The target is bacterial holo-[acyl-carrier-protein] synthase.

Target sequence: MIIGIGVDVCDISRWEAAVQRHPGMVRKMLTHTEAVMPARSQAARFAAKEALYKALGGGEGLSWQDCEVVTDGEAVRFELRGSLARRAEELGVRRVHLSLTHDAGVAVAMVVCEG

Starting nanobody, numbered sequentially along the chain: EVQLVESGGGLVQPGGSLRLSCAASGRTLDDYTVAWFRQAPGQEREFVAGIDAFFGTTLYADSVRGRFTNSRDNSKNTLYLQMNSLRAEDTAVYYCAASTGWSFPPLYRVSYYDYWGQGTLVTVSS

A model of the two together, with the target as the first chain:
């Protein structure tokens, strides 16, 4: 049963400009592994985390650092911990599906939480 | 800790203008996502306008777009809301809010904000 769905879009050029203005903020939103990636991959990870937040019903007490987008062969998936893992368990989420793409200067992420 | 104090509220006729100020102390607003919310009697707080810390984008609720202007003066550590073409439905207590800017949720939600002013009343009436 689908518990939640989230989608988010991040303009890659806007992401790059924001990183120049606020380099410290990147380190707060992305894990170390994510923060060393190229800008388009960073923008995709940002969009993925926003989409996950929406799919988990939003609200308080959730931290950017409690999820990481990891590569598994040709696919990507979330590793969840802390606040985000607890929220998923509270909602009865058993699987989190993630898809990412880039095209036309934007990164797009879609998340489906399944119970 | 950042402390926020709103001022500039009052009585105004329909079609009139007011400028609200939110003076910040303790910390500079540069590092915060900042926003205005309002609450009419019997209603939930609603997002009015905000400035995102990371992207620097100013966002407006559809109901105020084109009439209100949100701006920030970093030298005075103050957030402003210029309200033009005021209508009766703009009557509300207006709150200034700030967030450390690095946690969920989206900036248009009340729960995004950790710091709040006491509010300033705007009444639009004949």
């Amino acid at each position: 049963m689908i518990i939640g769905i989230g989608v988010d879009v991040c303009d890659i050029s806007r992401w790059e400009a924001a990183v120049q203005r606020h380099p410290g903020m990147v380190r707060k939103m992305l894990t170390h592994t994510e923060a060393v990636m190229p800008a388009r991959s960073q923008a995709a990870r940002f969009a993925a985390k926003e989409a996950l937040y929406k799919a988990l019903g939003g609200g308080e007490g959730l931290s950017w650092q409690d999820c990481e987008v990891v590569t598994d062969g040709e696919a990507v998936r979330f590793e969840l911990r802390g606040s985000l893992a607890r929220r998923a368990e509270e909602l009865g989420v058993r699987r989190v599906h993630l898809s990412l793409t880039h095209d036309a200067g934007v990164a797009v992420a879609m998340v489906v939480c399944e119970g | 800790e950042v402390q926020l104090v709103e001022s500039g509220g009052g009585l105004v006729q329909p079609g009139g203008s007011l400028r609200l100020s939110c003076a910040a102390s303790g910390r500079t607003l540069d590092d915060y996502t900042v926003a205005w919310f309002r609450q009419a009697p019997g209603q939930e707080r609603e997002f009015v306008a905000g400035i995102d810390a990371f992207f620097g984008t100013t966002l407006y609720a559809d109901s105020v777009r084109g009439r209100f202007t949100n701006s920030r003066d970093n030298s005075k550590n103050t957030l402003y809301l210029q309200m033009n073409s005021l209508r009766a439905e703009d009557t509300a207590v207006y709150y200034c809010a700030a967030s450390t800017g690095w946690s969920f949720p989206p900036l248009y939600r009340v729960s995004y904000y950790d710091y709040w002013g006491q509010g300033t009343l705007v009444t639009v009436s004949s």

All structures and binding effects described here are predictions, and none has been measured.

The first round, F104W+P105L, alters the binder's CDR3, where Phe104 lies against target Lys49, Tyr53, Leu62, Ser63 and Trp64, and Pro105 rests on target Tyr53. The variant is a poorer predicted binder than the starting design. It cannot be placed reliably on the target; the larger indole may fit badly, or the loop may miss the rigidity of proline.

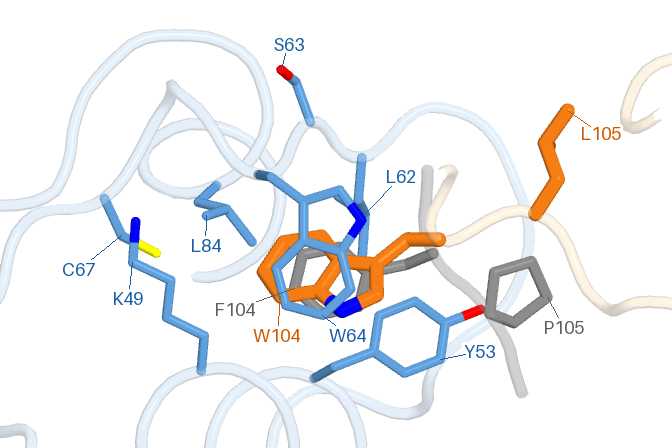
F104W+P105L near target Lys49, Tyr53 and Trp64, with old side chains in gray, new ones in orange and target residues in blue. Throughout, dashed lines are the polar contacts of just the one model drawn; the text follows the consensus of the predictions, so the two can differ.

Round two tries S103E+F104Y, replacing the same phenylalanine and a serine that grazes target Leu62 and Trp64. Predicted binding is weaker, and the modelled position is uncertain. A new carboxylate and a phenolic hydroxyl could each be costly to bury among these hydrophobic side chains.

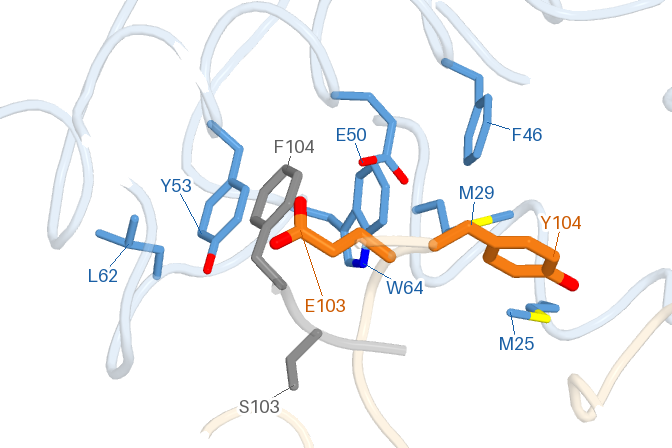
S103E+F104Y superimposed on the earlier pose, with target Glu50, Tyr53, Leu62 and Trp64.

F54H+T57I+P105G extends the changes to CDR2. Binder Phe54 nestles among target Trp15, Ala18, Val19, His22, Met25, Val26 and Met29, a largely helical, hydrophobic patch. Binder Thr57 hydrogen-bonds to target Arg14, while Pro105 meets target Tyr53. This design is expected to be a weaker binder. No dependable arrangement emerges, but histidine is more polar than the patch seems to suit, isoleucine lacks threonine's hydroxyl, and glycine loosens the loop.

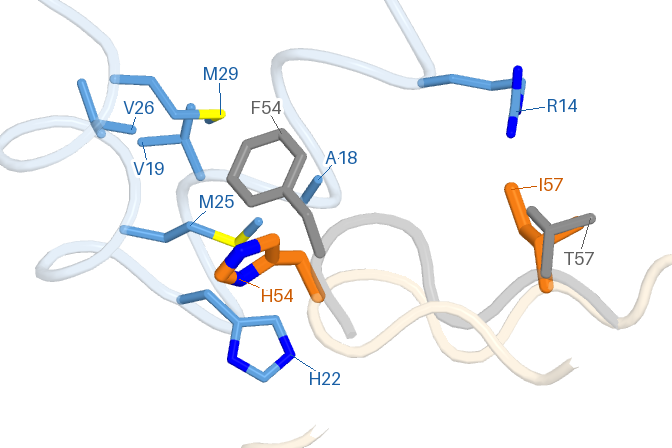
F54H+T57I superimposed on the earlier pose, with target Arg14, Val19, His22 and Met25.

In round four, F104R+P105L+P106F rewrites the CDR3 stretch around target Tyr53, which binder Phe104 and Pro105 contact and Pro106 only brushes. Predicted binding is stronger, and the variant becomes the current lead.

Arg104 takes different partners from its predecessor, forming salt bridges with target Asp8 on a strand and Glu50 on a helix, and a hydrogen bond to the backbone of target Val9. Leu105 packs against target Tyr53 and Lys54, and Phe106 against Tyr53 and Gly58. Elsewhere, binder Trp102 gains packing with target Met29 and Trp64, while binder Phe55 reaches target Cys10 but loses a backbone hydrogen bond to Arg21. Charge pairing and broader packing plausibly outweigh Arg104's closeness to the like charge of target Arg14. P105L also appeared in the first round, so its company seems to matter, and no single replacement can take the credit.

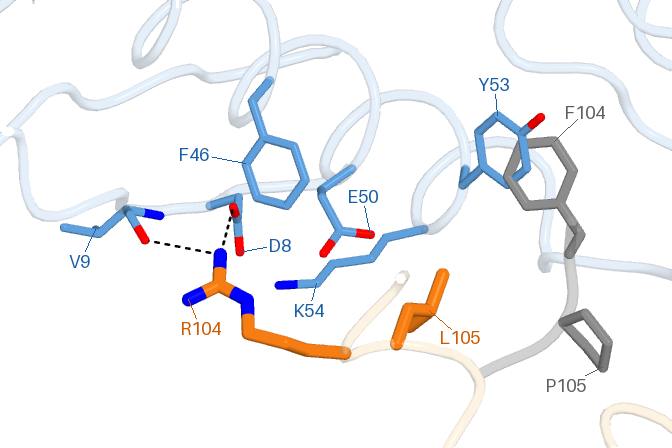
F104R+P105L with the old binder superimposed on the new pose, beside target Asp8, Val9, Glu50, Tyr53 and Lys54.

Next comes F54I+S103D. In the current lead, binder Phe54 still fills the hydrophobic patch, and Ser103 hydrogen-bonds to target Glu50. The result is a much poorer predicted binder, without a trustworthy pose. Isoleucine may fill the patch less well than a flat ring, and aspartate would bring a negative charge close to that glutamate.

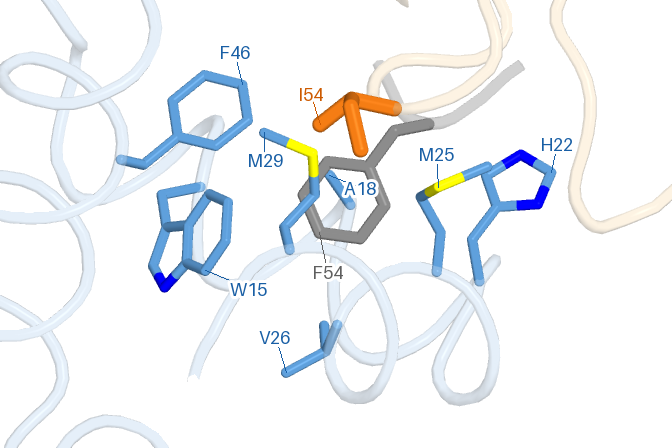
F54I with target Trp15, Ala18, Met25 and Met29.

Round six, F54I+S103N, replaces the same patch-filling ring and Glu50-bonded serine, this time with a neutral amide at 103. Predicted binding is again far weaker, and the placement unresolved. Charge repulsion therefore cannot explain both outcomes. The shared isoleucine is a reasonable suspect, although position 103 may also need a very small side chain.

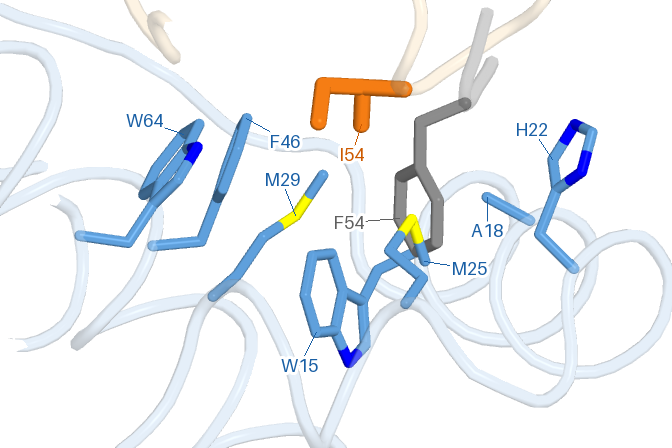
F54I with target Trp15, His22, Met25 and Phe46.

A53G+W102P+L105A shrinks side chains in CDR2 and CDR3. Binder Ala53 touches target Met25 and bonds through its backbone to Arg21 and His22; Trp102 lies against target Met29, Phe46 and Trp64; and Leu105 meets target Tyr53 and Lys54. The variant is expected to be a weaker binder than the current lead. Its contacts cannot be assigned, but the largest chemical change is at 102, where proline removes a broad aromatic surface and constrains the backbone.

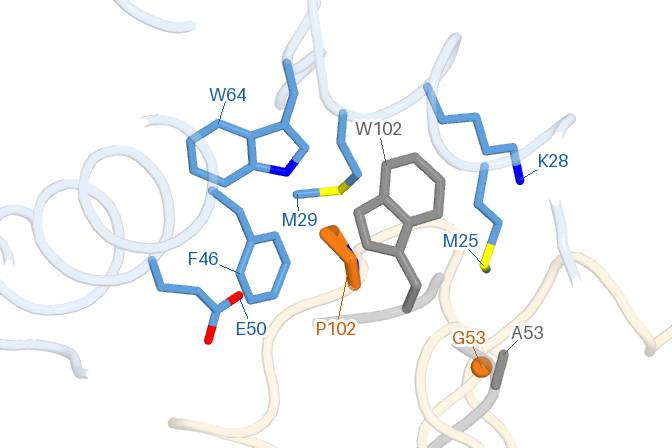
W102P+A53G with target Met25, Met29, Phe46 and Trp64.

Round eight combines D30E+A53K+F106L. Binder Asp30, in CDR1, makes a salt bridge with target Arg21 and contacts His22, close to where Ala53 sits, while Phe106 covers target Tyr53 and Gly58. Predicted binding is much weaker. The complex is too uncertain to interpret, though lysine would put bulk and positive charge near target Arg21, and the other replacements retain charge or hydrophobicity while changing shape.

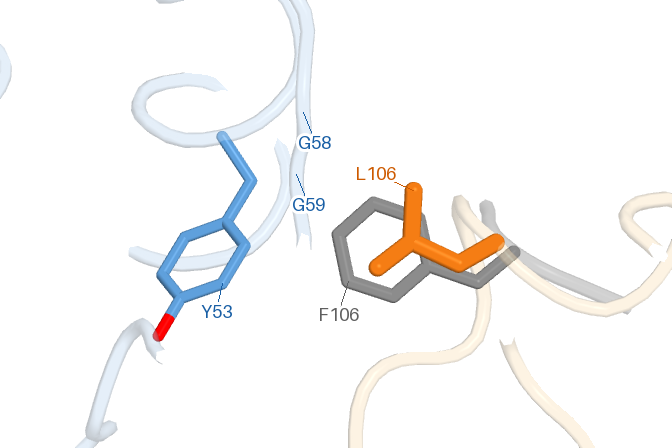
F106L superimposed on the earlier pose, with target Tyr53, Gly58 and Gly59.

With D31N+F54W+S103R, the binder exchanges an aspartate that skims target His22 and Met25, the ring in the hydrophobic patch, and the serine bonded to target Glu50. It is a far poorer predicted binder, with no well-defined position. Tryptophan is aromatic and arginine could in principle pair with glutamate, but either may be too large for the space available.

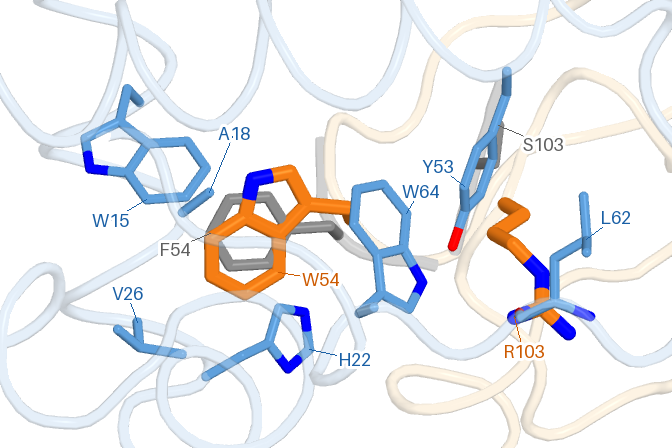
F54W+S103R with target Trp15, His22, Tyr53 and Trp64.

The tenth round is F54R+F55K+S103Y. Besides Phe54 in its patch and Ser103 at target Glu50, it replaces binder Phe55, which lies against target Cys10, Arg14, Trp15, Ala18 and Phe46. This variant is expected to be a much weaker binder, and it finds no convincing pose. Putting positive charges on a hydrophobic surface bordered by target Arg14 and Arg21 is probably costly, and tyrosine may crowd position 103.

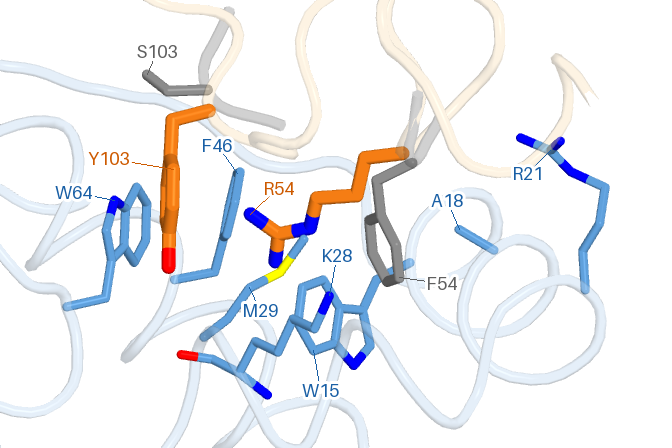
F54R+S103Y superimposed on the earlier pose, with target Trp15, Arg21, Met29 and Trp64.

D30G+Y32F+F55D changes the binder's salt-bridge partner for target Arg21, a CDR1 tyrosine at the fringe of target Met25, and the ring beside target Trp15 and Phe46. Predicted binding is far weaker. No reliable complex is obtained, but glycine cannot make the salt bridge, and aspartate offers little hydrophobic packing. Designs with either charge at 55 have now fared badly, consistent with a need for a nonpolar side chain.

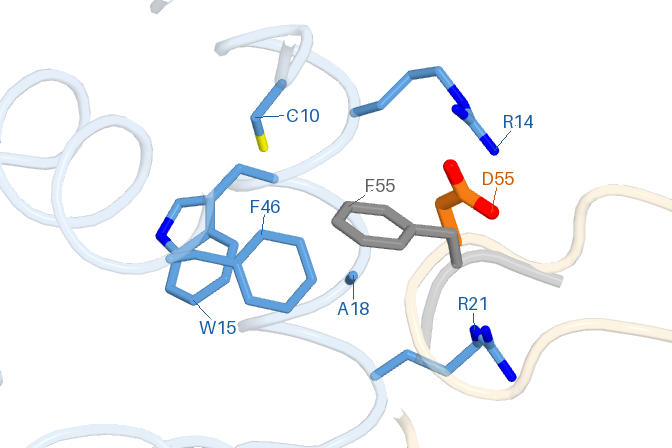
F55D superimposed on the earlier pose, with target Cys10, Arg14, Trp15 and Phe46.

Round twelve introduces R104N+S111M in CDR3. Binder Arg104 pairs with target Asp8 and Glu50, and Ser111 hydrogen-bonds to Glu60 in a target loop. The design is a much poorer predicted binder, and its placement is doubtful. Asparagine lacks arginine's reach and charge, while methionine lacks serine's hydroxyl, so both polar attachments are presumably compromised.

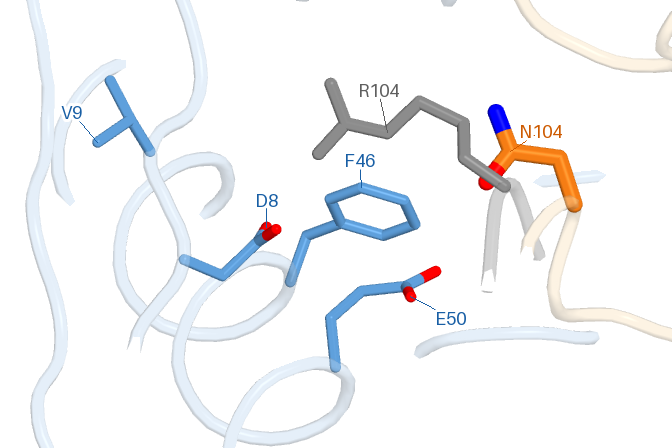
R104N with target Asp8, Val9, Phe46 and Glu50.

Y32E+G56L concerns the rim, where binder Tyr32 lightly touches target Met25 and Gly56 lightly touches target Arg21. Predicted binding is weaker. Leu56 does pack against Arg21, but Glu32 makes no lasting contact, and binder Ser111 loses its hydrogen bond to target Glu60. These small shifts do not clearly explain the outcome; the tyrosine or glycine may help to shape its own loop.

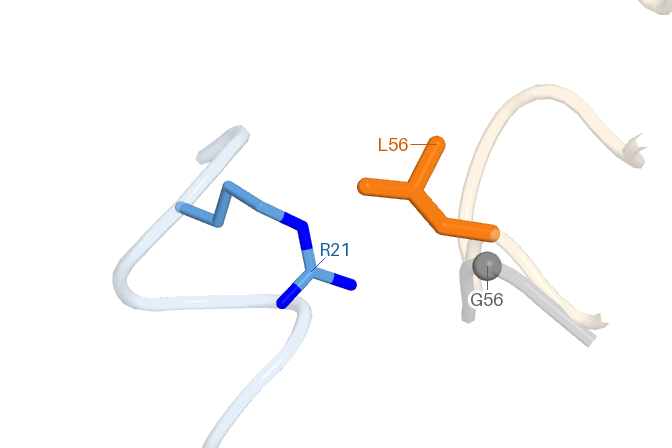
G56L beside target Arg21.

In round fourteen, F54M+R104Y+S111N replaces the binder's ring in the hydrophobic patch, its arginine at target Asp8 and Glu50, and its serine at target Glu60. The variant is expected to be a far weaker binder. Its pose is undetermined, but tyrosine cannot form the salt bridges, and flexible methionine may be a poor substitute for a rigid ring.

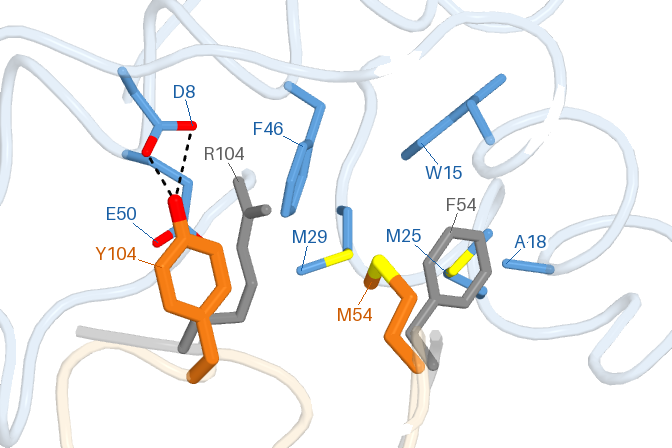
F54M+R104Y with target Asp8, Trp15, Met25 and Glu50.

T28S+T100S removes a methyl group from binder threonines in CDR1 and CDR3, neither of which holds a steady contact with the target. This is a better predicted binder, and it takes over as the current lead. Ser28 remains free of stable contacts, whereas Ser100 makes a backbone hydrogen bond to target Lys28. Binder Trp102 adds packing with target Lys49 and Glu50, and Ser103 with target Tyr53, although the Ser111 bond to target Glu60 disappears. Losing the branch at 100 may let CDR3 settle closer, but the two replacements are not tested separately.

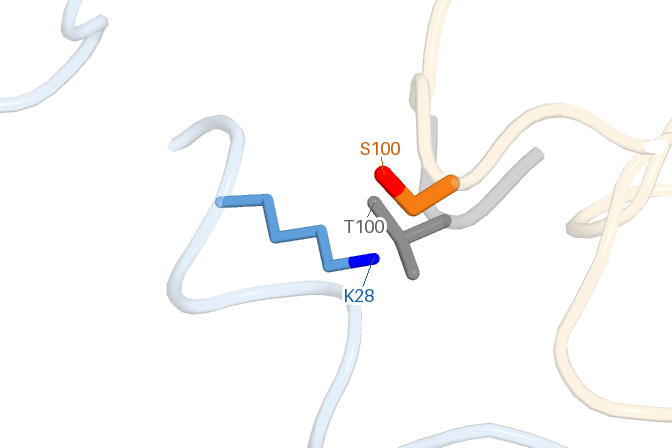
T100S beside target Lys28.

Round sixteen applies A53L+F55M+W102V. Binder Ala53 sits against target Met25, Phe55 against target Trp15 and its neighbors, and Trp102 now spans target Lys28, Met29, Phe46, Lys49, Glu50 and Trp64. Predicted binding is much weaker, with no credible arrangement. Since all the new side chains are hydrophobic, shape seems to matter too: leucine may crowd its site, while methionine and valine may fail to cover what the rings did.

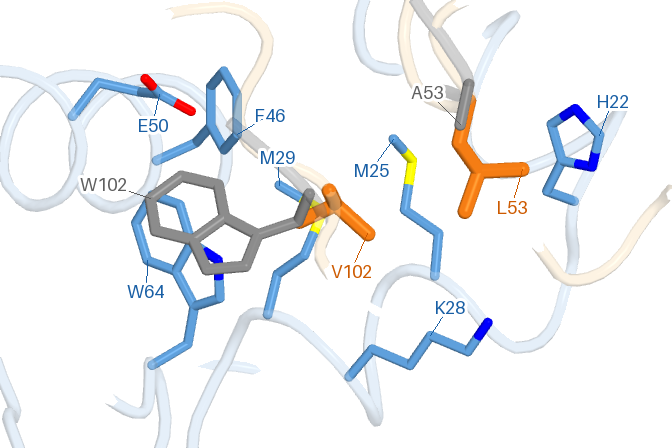
W102V+A53L with target His22, Met25, Met29, Phe46 and Trp64.

L105A+D114N changes a CDR3 leucine that now contacts target Glu50 and Lys54, and an aspartate with no persistent target partner. The variant is expected to be a stronger binder and becomes the current lead. Ala105 keeps the contact with Lys54, and neighboring Phe106 gains target Lys54 and Gly57, suggesting that the smaller residue makes room for the ring. Asn114 stays out of steady contact, though removing a charge could act indirectly. L105A was also present in round seven, so the loss there more likely came from its companions.

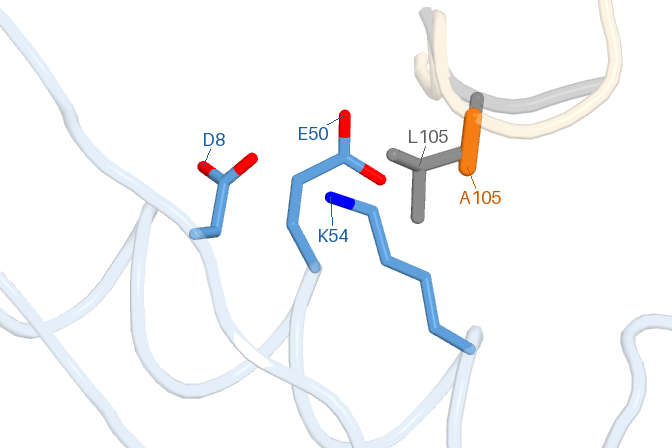
L105A with target Asp8, Glu50 and Lys54.

Round eighteen tests A53G+F106A. Binder Ala53 packs on target Met25 and bonds through its backbone to Arg21, while Phe106 lies across target Tyr53, Lys54, Gly57 and Gly58. The outcome is a far poorer predicted binder. Gly53 loses the Met25 contact and shifts its backbone bond to target His22, and Ala106 retains only target Tyr53. Binder Ser100 also loses its bond to target Lys28, and Trp102 its packing with target Phe46 and Lys49, which suggests that the removed side chains help seat the wider interface.

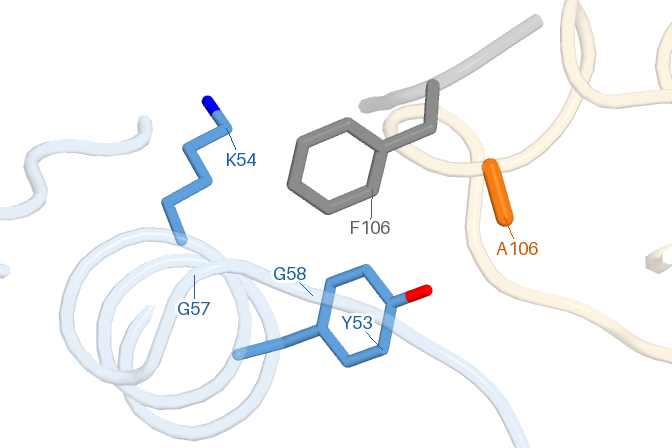
A close view of F106A with target Tyr53, Lys54, Gly57 and Gly58.

The best design overall is that of round seventeen, carrying T28S+T100S+F104R+P105A+P106F+D114N. It has a confidently modelled interface and is expected to be a much stronger binder than the starting nanobody.

Final sequence: EVQLVESGGGLVQPGGSLRLSCAASGRSLDDYTVAWFRQAPGQEREFVAGIDAFFGTTLYADSVRGRFTNSRDNSKNTLYLQMNSLRAEDTAVYYCAASSGWSRAFLYRVSYYNYWGQGTLVTVSS

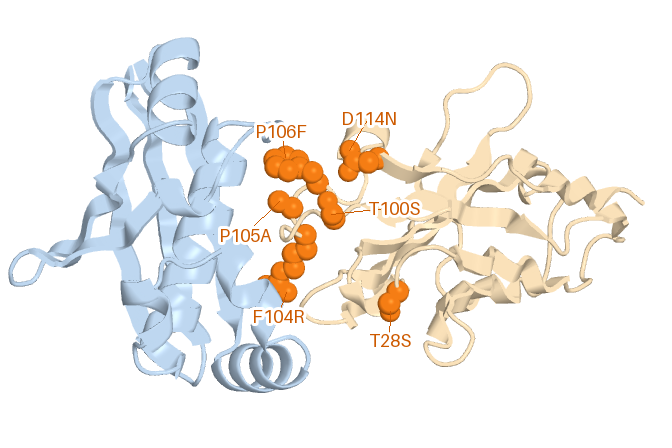
The whole final complex, with the target in pale blue, the binder in pale orange and side chains that differ from the start as orange spheres.

For this target, the predictions favor aromatic side chains at well-defined sites: binder Phe54 and Phe55 on the hydrophobic surface around target Trp15, Trp102 among target Met29, Phe46 and Trp64, and Phe106 over target Tyr53 and the adjoining glycine loop. They also favor a long, positive side chain at 104. In the final model, Arg104 keeps its salt bridge to target Glu50 and its bond to the Val9 backbone, though not the earlier pairing with Asp8. At the edge, binder Asp30 and Thr57 provide polar partners for target Arg21 and Arg14 respectively.

Between these anchors, the predictions favor small residues: alanine at binder positions 53 and 105, and serine at 100 and 103. They argue against charge at 54 or 55, added bulk at 53 or 103, loss of the positive charge at 104, and trading the anchoring rings for smaller or more flexible side chains. Because every round combines replacements, these preferences are patterns across designs rather than isolated effects of single residues.